User: The target is translation elongation factor-like protein.

Target sequence: MAGDITHYFPKVKAAVFKCRVPLAIGDAVWVKGRNTDFRQTVGSMQIDRRPIERAVKGQEIGLEVFKDVHEGDGIYLAKT

Starting minibinder: MSVKEIIKEIKEEYKQLPGKEIPEKEFKKIEEAKTLEEKIEALKKLSRLVNIEISFFKKKYDLNDPENKEFLERLERIAKRVKKLIKELEKLQ

Modelled complex:
Amino acid sequence: MAGDITHYFPKVKAAVFKCRVPLAIGDAVWVKGRNTDFRQTVGSMQIDRRPIERAVKGQEIGLEVFKDVHEGDGIYLAKT
Amino acid sequence: MSVKEIIKEIKEEYKQLPGKEIPEKEFKKIEEAKTLEEKIEALKKLSRLVNIEISFFKKKYDLNDPENKEFLERLERIAKRVKKLIKELEKLQ
């Protein structure tokens, strides 16, 4: 598990979570929750006010998501 | 103006942003904090959330559009007020 979504900003389609594993631009992720089930690549990540190419364990980041998500949805690495 | 009044004003400004839910959990933690340290930590979390949204908004929206410019200006004002309050409270530690 790469993280649990704690906040979602629908206007900018950004999901916020604390990373449990490293993430990088281009990684495949699976977003899954009670009413959420889709895959996407990591295309954009922000920490505080700056874009980042890589996130490490412990960082609280914003991830751009392609579909709406909800607080409590999980993010999983799906490298295959 | 008291810390409590400043927090209430920040929350009201956040509530008035069009089409946006406020981060109720973070405001509740700020309002219910029992120590100065807890209040500072909760405010720092709010600051990080607002900053993340600002960063994405600047990337995704045309800032020449007056409606987008106003929305961003209001978010930036919230971020500045939160950061200023954090700095003021840290002086009391």

Every structure and outcome here is a prediction, with no binding measurements behind it.

The first round is Ile10Leu in binder helix 1, where Ile10 has no stable target contact. Does it raise, lower or preserve binding?

Advisor: It preserves predicted binding. Leucine makes no lasting contact either, and the starting design remains the parent, which only an improvement replaces.

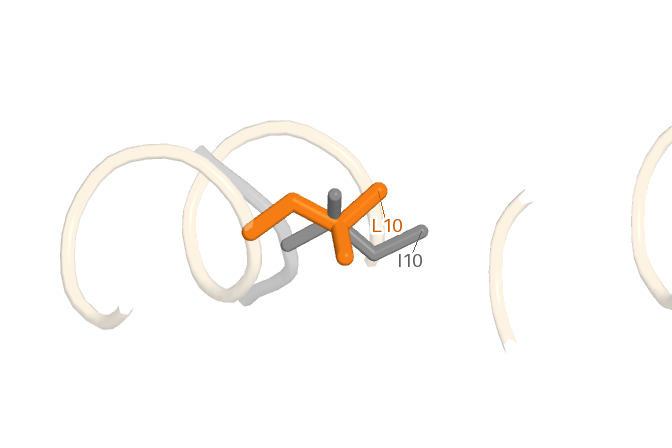
Ile10Leu, with the old side chain gray and the new orange; target residues, blue in close-ups, are too distant to appear. Throughout, dashed lines are the polar contacts of just the one model drawn; the text goes by what most predictions agree on, which may be fewer bonds.

User: Would Pro18Ser, at a loop position without steady target contact, be a step backward?

Advisor: No, a predicted step forward, and it becomes the parent. Ser18 stays off the target, but binder Glu21 gains contacts with target His7 and Pro10, and binder Pro23 with His7. Removing the rigid proline may let the loop settle differently.

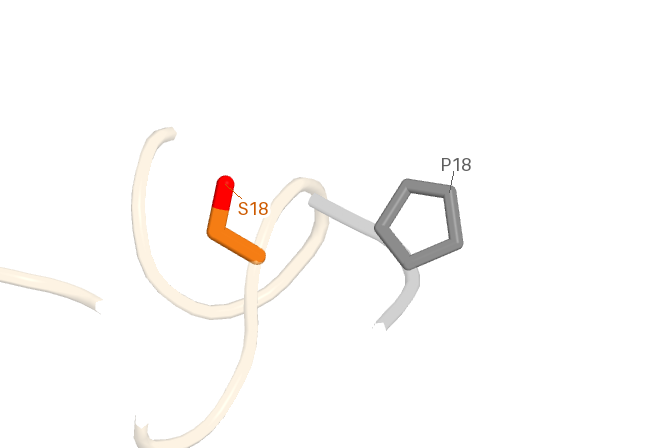
Pro18Ser, with the old binder overlaid on the new pose.

User: Glu53 in helix 3 rests against target Phe9. How does Glu53Tyr alter the interaction?

Advisor: Its predicted strength is essentially unaltered. The ring reaches target Val12 as well as Phe9, but contacts lost elsewhere may offset that. The parent stays.

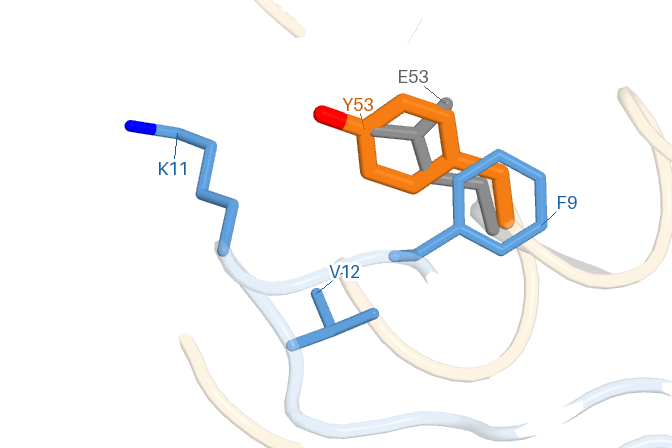
Glu53Tyr beside target Phe9, Lys11 and Val12.

User: Binder Lys8 and Lys29 lack stable target contacts. Is Lys8Gln with Lys29Arg a gain-of-binding variant?

Advisor: No, the predicted effect is neutral. Neither replacement engages the target, and neither is kept.

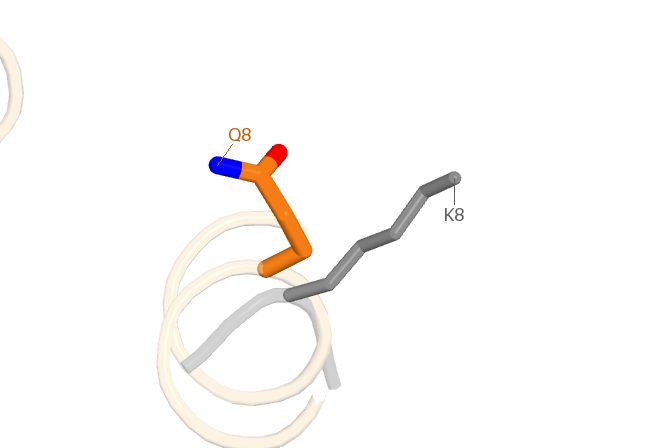
Lys8Gln, with no target residue nearby.

User: In helix 3, Lys45 forms a salt bridge with target Glu60, and Asn51 hydrogen-bonds to target Asp48 and Arg49. Do Lys45Leu and Asn51Ser make a better or worse binder?

Advisor: A worse one, by prediction. Leucine only grazes Glu60, and serine touches Asp48 without either hydrogen bond. Either polar loss could be responsible.

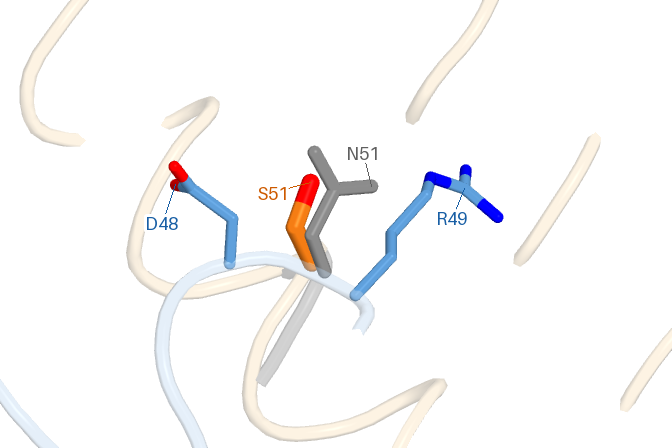
Asn51Ser beside target Asp48 and Arg49.

User: Binder Ile52 sits against target Val16, Asp48, Ile61 and Gly62, with a backbone hydrogen bond to Asp48. Binder Ile54 leans on target Arg49, which Ala79 in helix 4 grazes. True or false: Ile52Val, Ile54Glu and Ala79Gly together boost affinity.

Advisor: False; predicted affinity goes down. Glu54 gains a salt bridge with Arg49, but Val52 touches only Asp48, without the backbone bond, and Gly79 makes no steady contact. Valine may underfill the site, and glycine may loosen its helix.

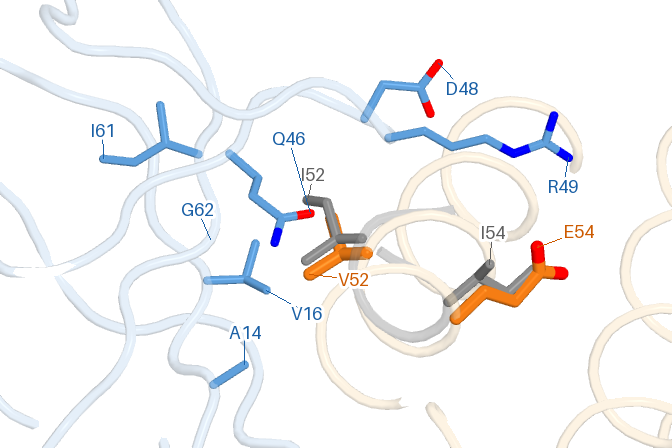
Ile52Val and Ile54Glu near target Val16, Asp48, Arg49 and Ile61.

User: Binder Glu21 touches target His7 and Pro10, Asn51 bonds to target Asp48 and Arg49, and Phe56 covers a patch including target Val12, Ala14 and Gly62. What do Glu21Leu, Asn51Ser and Phe56Tyr do to binding?

Advisor: They lower predicted binding. Leu21 keeps the loop contacts and Tyr56 adds hydrogen bonds to target Ser44 and Gly62, but Ser51 again loses both of asparagine's. That recurring loss is a plausible cause, though it is not isolated.

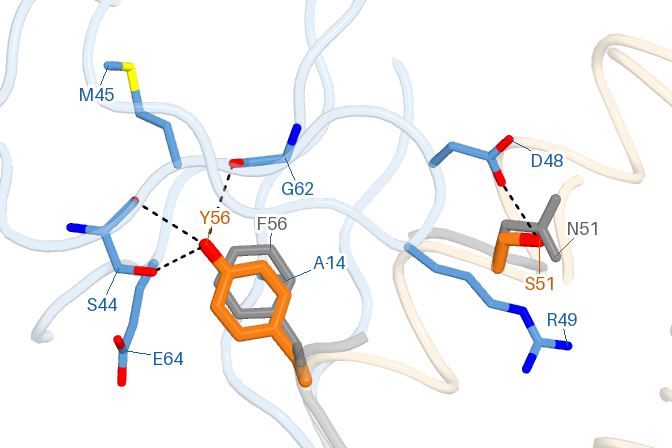
Phe56Tyr and Asn51Ser near target Ser44, Asp48, Arg49 and Gly62.

User: Binder Glu53 touches target Phe9, and binder Lys58 lies near the similarly charged target Arg49. Would Glu53Ala with Lys58Tyr be a step backward?

Advisor: Yes, modelled binding worsens greatly. Ala53 still meets Phe9, Tyr58 has no steady partner, and binder Ile52 loses some packing. The contacts do not readily explain so large a drop.

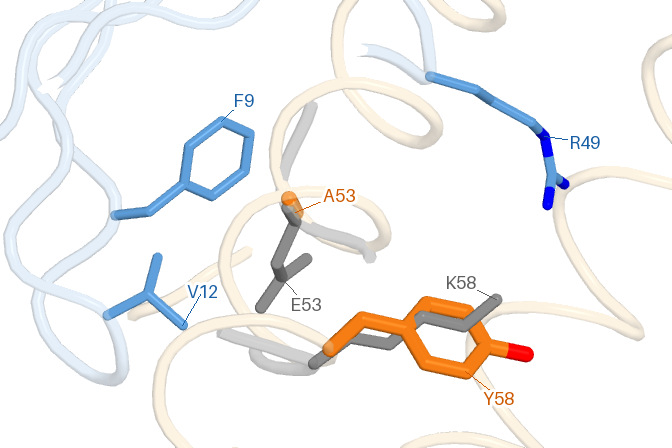
Glu53Ala and Lys58Tyr with target Phe9, Val12 and Arg49.

User: Binder Pro23 touches target His7 and Phe9, Glu53 also meets Phe9, and loop residue Asp65 has no stable contact. How do Pro23Ile, Glu53Tyr and Asp65Glu alter the interaction?

Advisor: Its computed strength stays level, so the parent stands. Tyr53 spans target Phe9, Lys11 and Val12, Ile23 keeps only Phe9, and Glu65 stays unengaged. Binder Glu21 loses contacts, perhaps cancelling the gains.

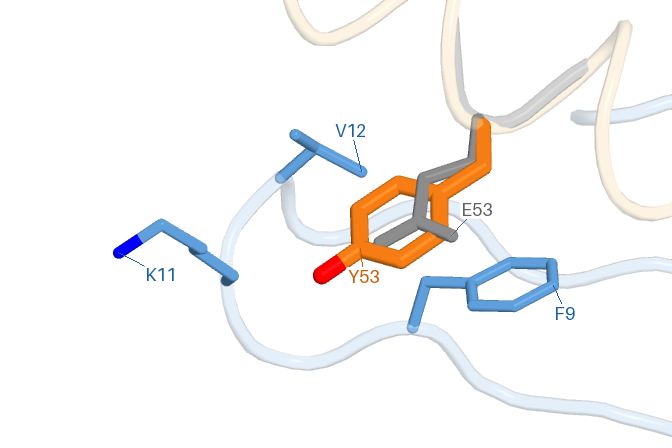
Glu53Tyr with target Phe9, Lys11 and Val12.

User: The binder's own Lys11 has no steady contact, Glu53 meets target Phe9, and Ser55 hydrogen-bonds to target Gln46 and Arg49. Should Lys11Tyr, Glu53Tyr and Ser55Gly together count as a gain?

Advisor: Yes, this variant gains predicted binding and becomes the parent. Tyr11 stays off the target, Tyr53 covers target Phe9 and Val12, and Gly55 bonds to Gln46 through its backbone. Binder Glu21 also reaches target Phe9 and Lys11. Glycine may allow a closer fit, but no single change can be credited, and Glu53Tyr alone is neutral.

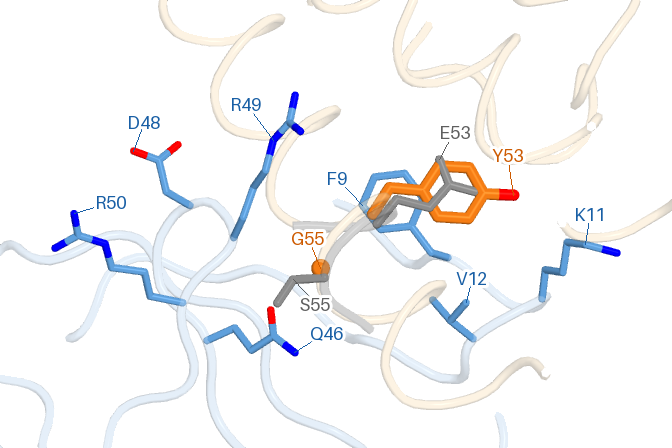
Ser55Gly and Glu53Tyr near target Phe9, Val12, Gln46 and Arg49.

User: Binder Ile54 leans on target Arg49. Does Ile54His make a better or worse binder?

Advisor: Neither; it is predicted to be comparable and is not kept. Histidine retains the packing and adds a hydrogen bond to Arg49, which may gain little over bonding to water.

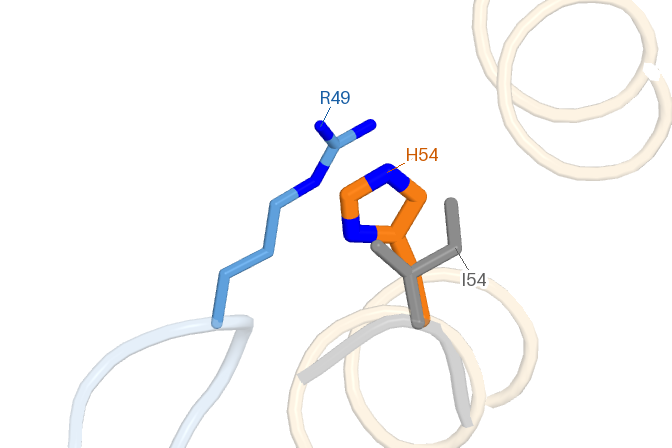
Ile54His beside target Arg49.

User: Binder Ile22 brushes target His7, and Ile54 rests on target Arg49. True or false: Ile22Val with Ile54Pro boosts affinity.

Advisor: False; computed affinity falls. Val22 still brushes His7, but Pro54 leaves Arg49, and binder Ile52 loses its backbone bond to target Asp48. Proline, lacking an amide hydrogen, may distort helix 3.

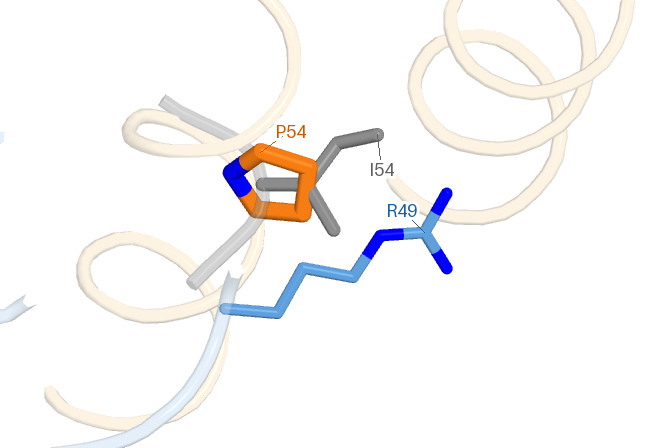
Ile54Pro with target Arg49.

User: Binder Ile52 fits against target Val16, Asp48, Ile61 and Gly62. Does Ile52Tyr raise, lower or preserve binding?

Advisor: It lowers predicted binding. Tyrosine reaches target Phe9 and hydrogen-bonds to target Glu60, but gives up Asp48, including the backbone bond. The ring is probably too bulky to preserve that alignment.

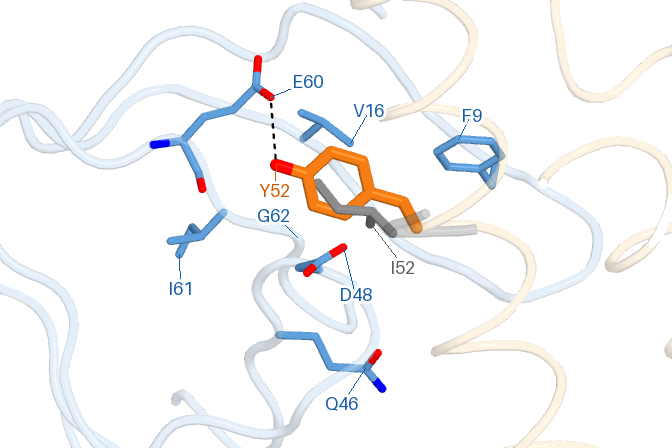
Ile52Tyr among target Phe9, Val16, Asp48 and Glu60.

User: Binder Tyr53 covers target Phe9 and Val12, Phe56 lies on the patch around target Ala14, and Lys59 pairs with target Glu64. Would Tyr53Trp, Phe56Trp and Lys59Ser be a step backward?

Advisor: Yes, predicted binding worsens sharply. Both tryptophans keep the old partners, Trp56 adds hydrogen bonds, and Ser59 trades the salt bridge for a hydrogen bond to target Gln46. Crowding or the lost charge pair may contribute, but the contacts leave the size of the loss unexplained.

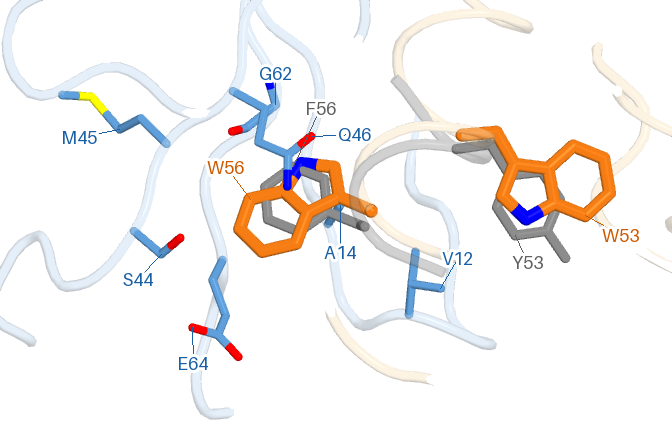
Phe56Trp and Tyr53Trp near target Val12, Ala14, Gln46 and Glu64.

User: Binder Asn51 bonds to target Asp48 and Arg49, Ile52 fills the site by target Val16, and Lys58 sits near Arg49. How do Asn51Gln, Ile52Ser and Lys58Leu alter the interaction?

Advisor: The modelled interaction is diminished. Gln51 hydrogen-bonds only to Arg49, which Leu58 skims, while Ser52 bonds to Asp48's backbone but loses all its packing. Emptying that hydrophobic site probably contributes.

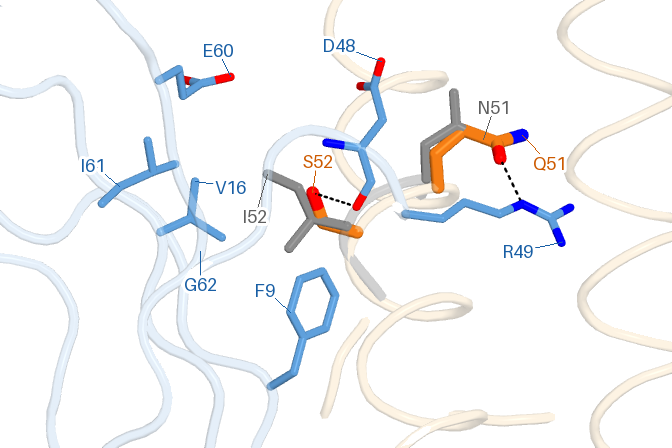
Ile52Ser and Asn51Gln near target Val16, Asp48, Arg49 and Ile61.

User: Binder Glu21 lies along target Phe9, Pro10 and Lys11, hydrogen-bonding to His7 and the Lys11 backbone. Is Glu21Met a gain-of-binding variant?

Advisor: No, it loses predicted binding. Methionine keeps only Pro10, suggesting that glutamate's polar tip helps hold this loop in place.

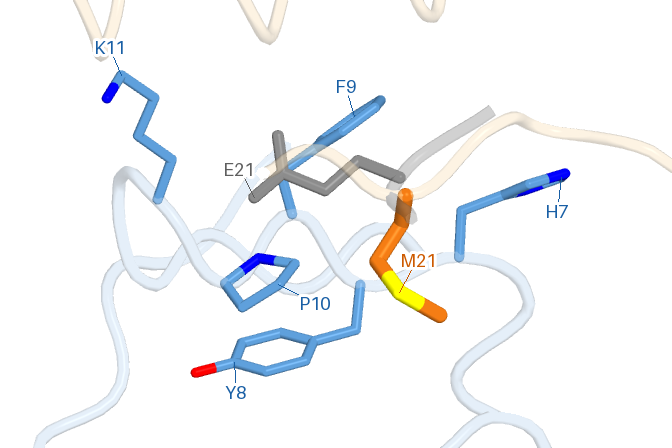
Glu21Met beside target His7, Phe9, Pro10 and Lys11.

User: Tyr14 in helix 1 grazes target Phe9, and Lys29 in helix 2 has no steady contact. Do Tyr14Phe and Lys29Arg make a better or worse binder?

Advisor: A better one, by prediction, and both are kept. Neither new residue steadily touches the target, though binder Tyr53 now reaches target Lys11. The effect may be indirect, and the contacts do not settle its cause.

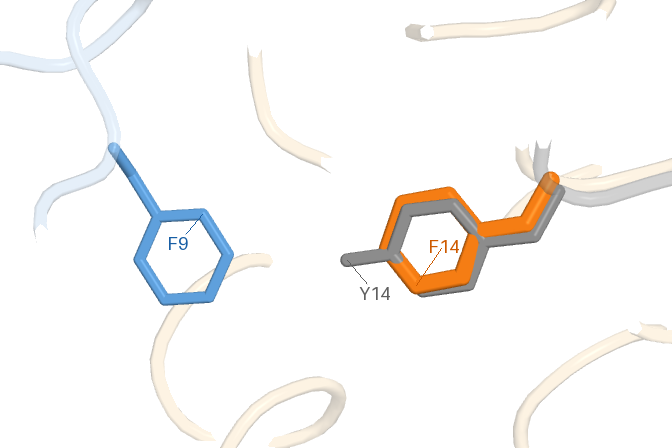
Tyr14Phe with target Phe9.

User: Which design is best overall, and what does this target want?

Advisor: The best carries Lys11Tyr, Tyr14Phe, Pro18Ser, Lys29Arg, Glu53Tyr and Ser55Gly. It is predicted to bind far better than the start, with a confidently modelled interface.

Final sequence: MSVKEIIKEIYEEFKQLSGKEIPEKEFKRIEEAKTLEEKIEALKKLSRLVNIYIGFFKKKYDLNDPENKEFLERLERIAKRVKKLIKELEKLQ

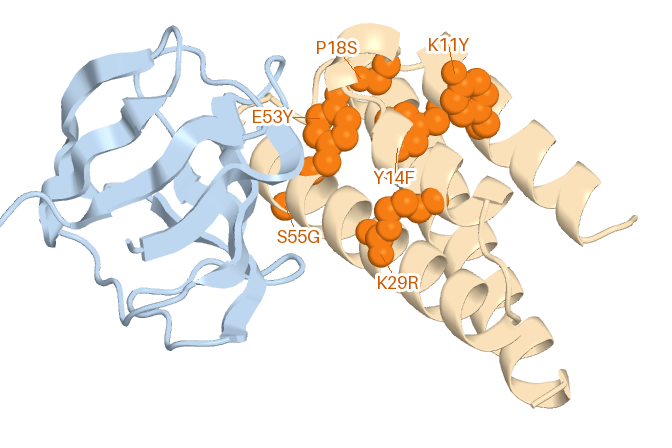
The final complex, with the target pale blue, the binder pale orange and side chains that differ from the start as orange spheres.

The predictions favor a hydrophobic center on binder helix 3: Ile52 against target Val16 and Ile61, with its backbone bonded to Asp48, and Phe56 across target Val12, Ala14 and Gly62. Binder Tyr53, Phe57 and Tyr61 add aromatic cover over target Lys11 and Val12, and tiny glycine fits at 55.

Around that center, they favor keeping polar partners: binder Asn51 for target Asp48 and Arg49, binder Lys45 and Lys59 for target Glu60 and Glu64, and binder Glu21 for the target's Lys11 backbone, with serine preferred to proline at 18 in the same binder loop.

They disfavor tyrosine at 52 and methionine at 21. Judging only from combined changes, they also disfavor smaller residues at 52, proline at 54, larger rings at 56, replacing Asn51, and pairing Ala53 with Tyr58. Extra contacts alone do not ensure better predicted binding.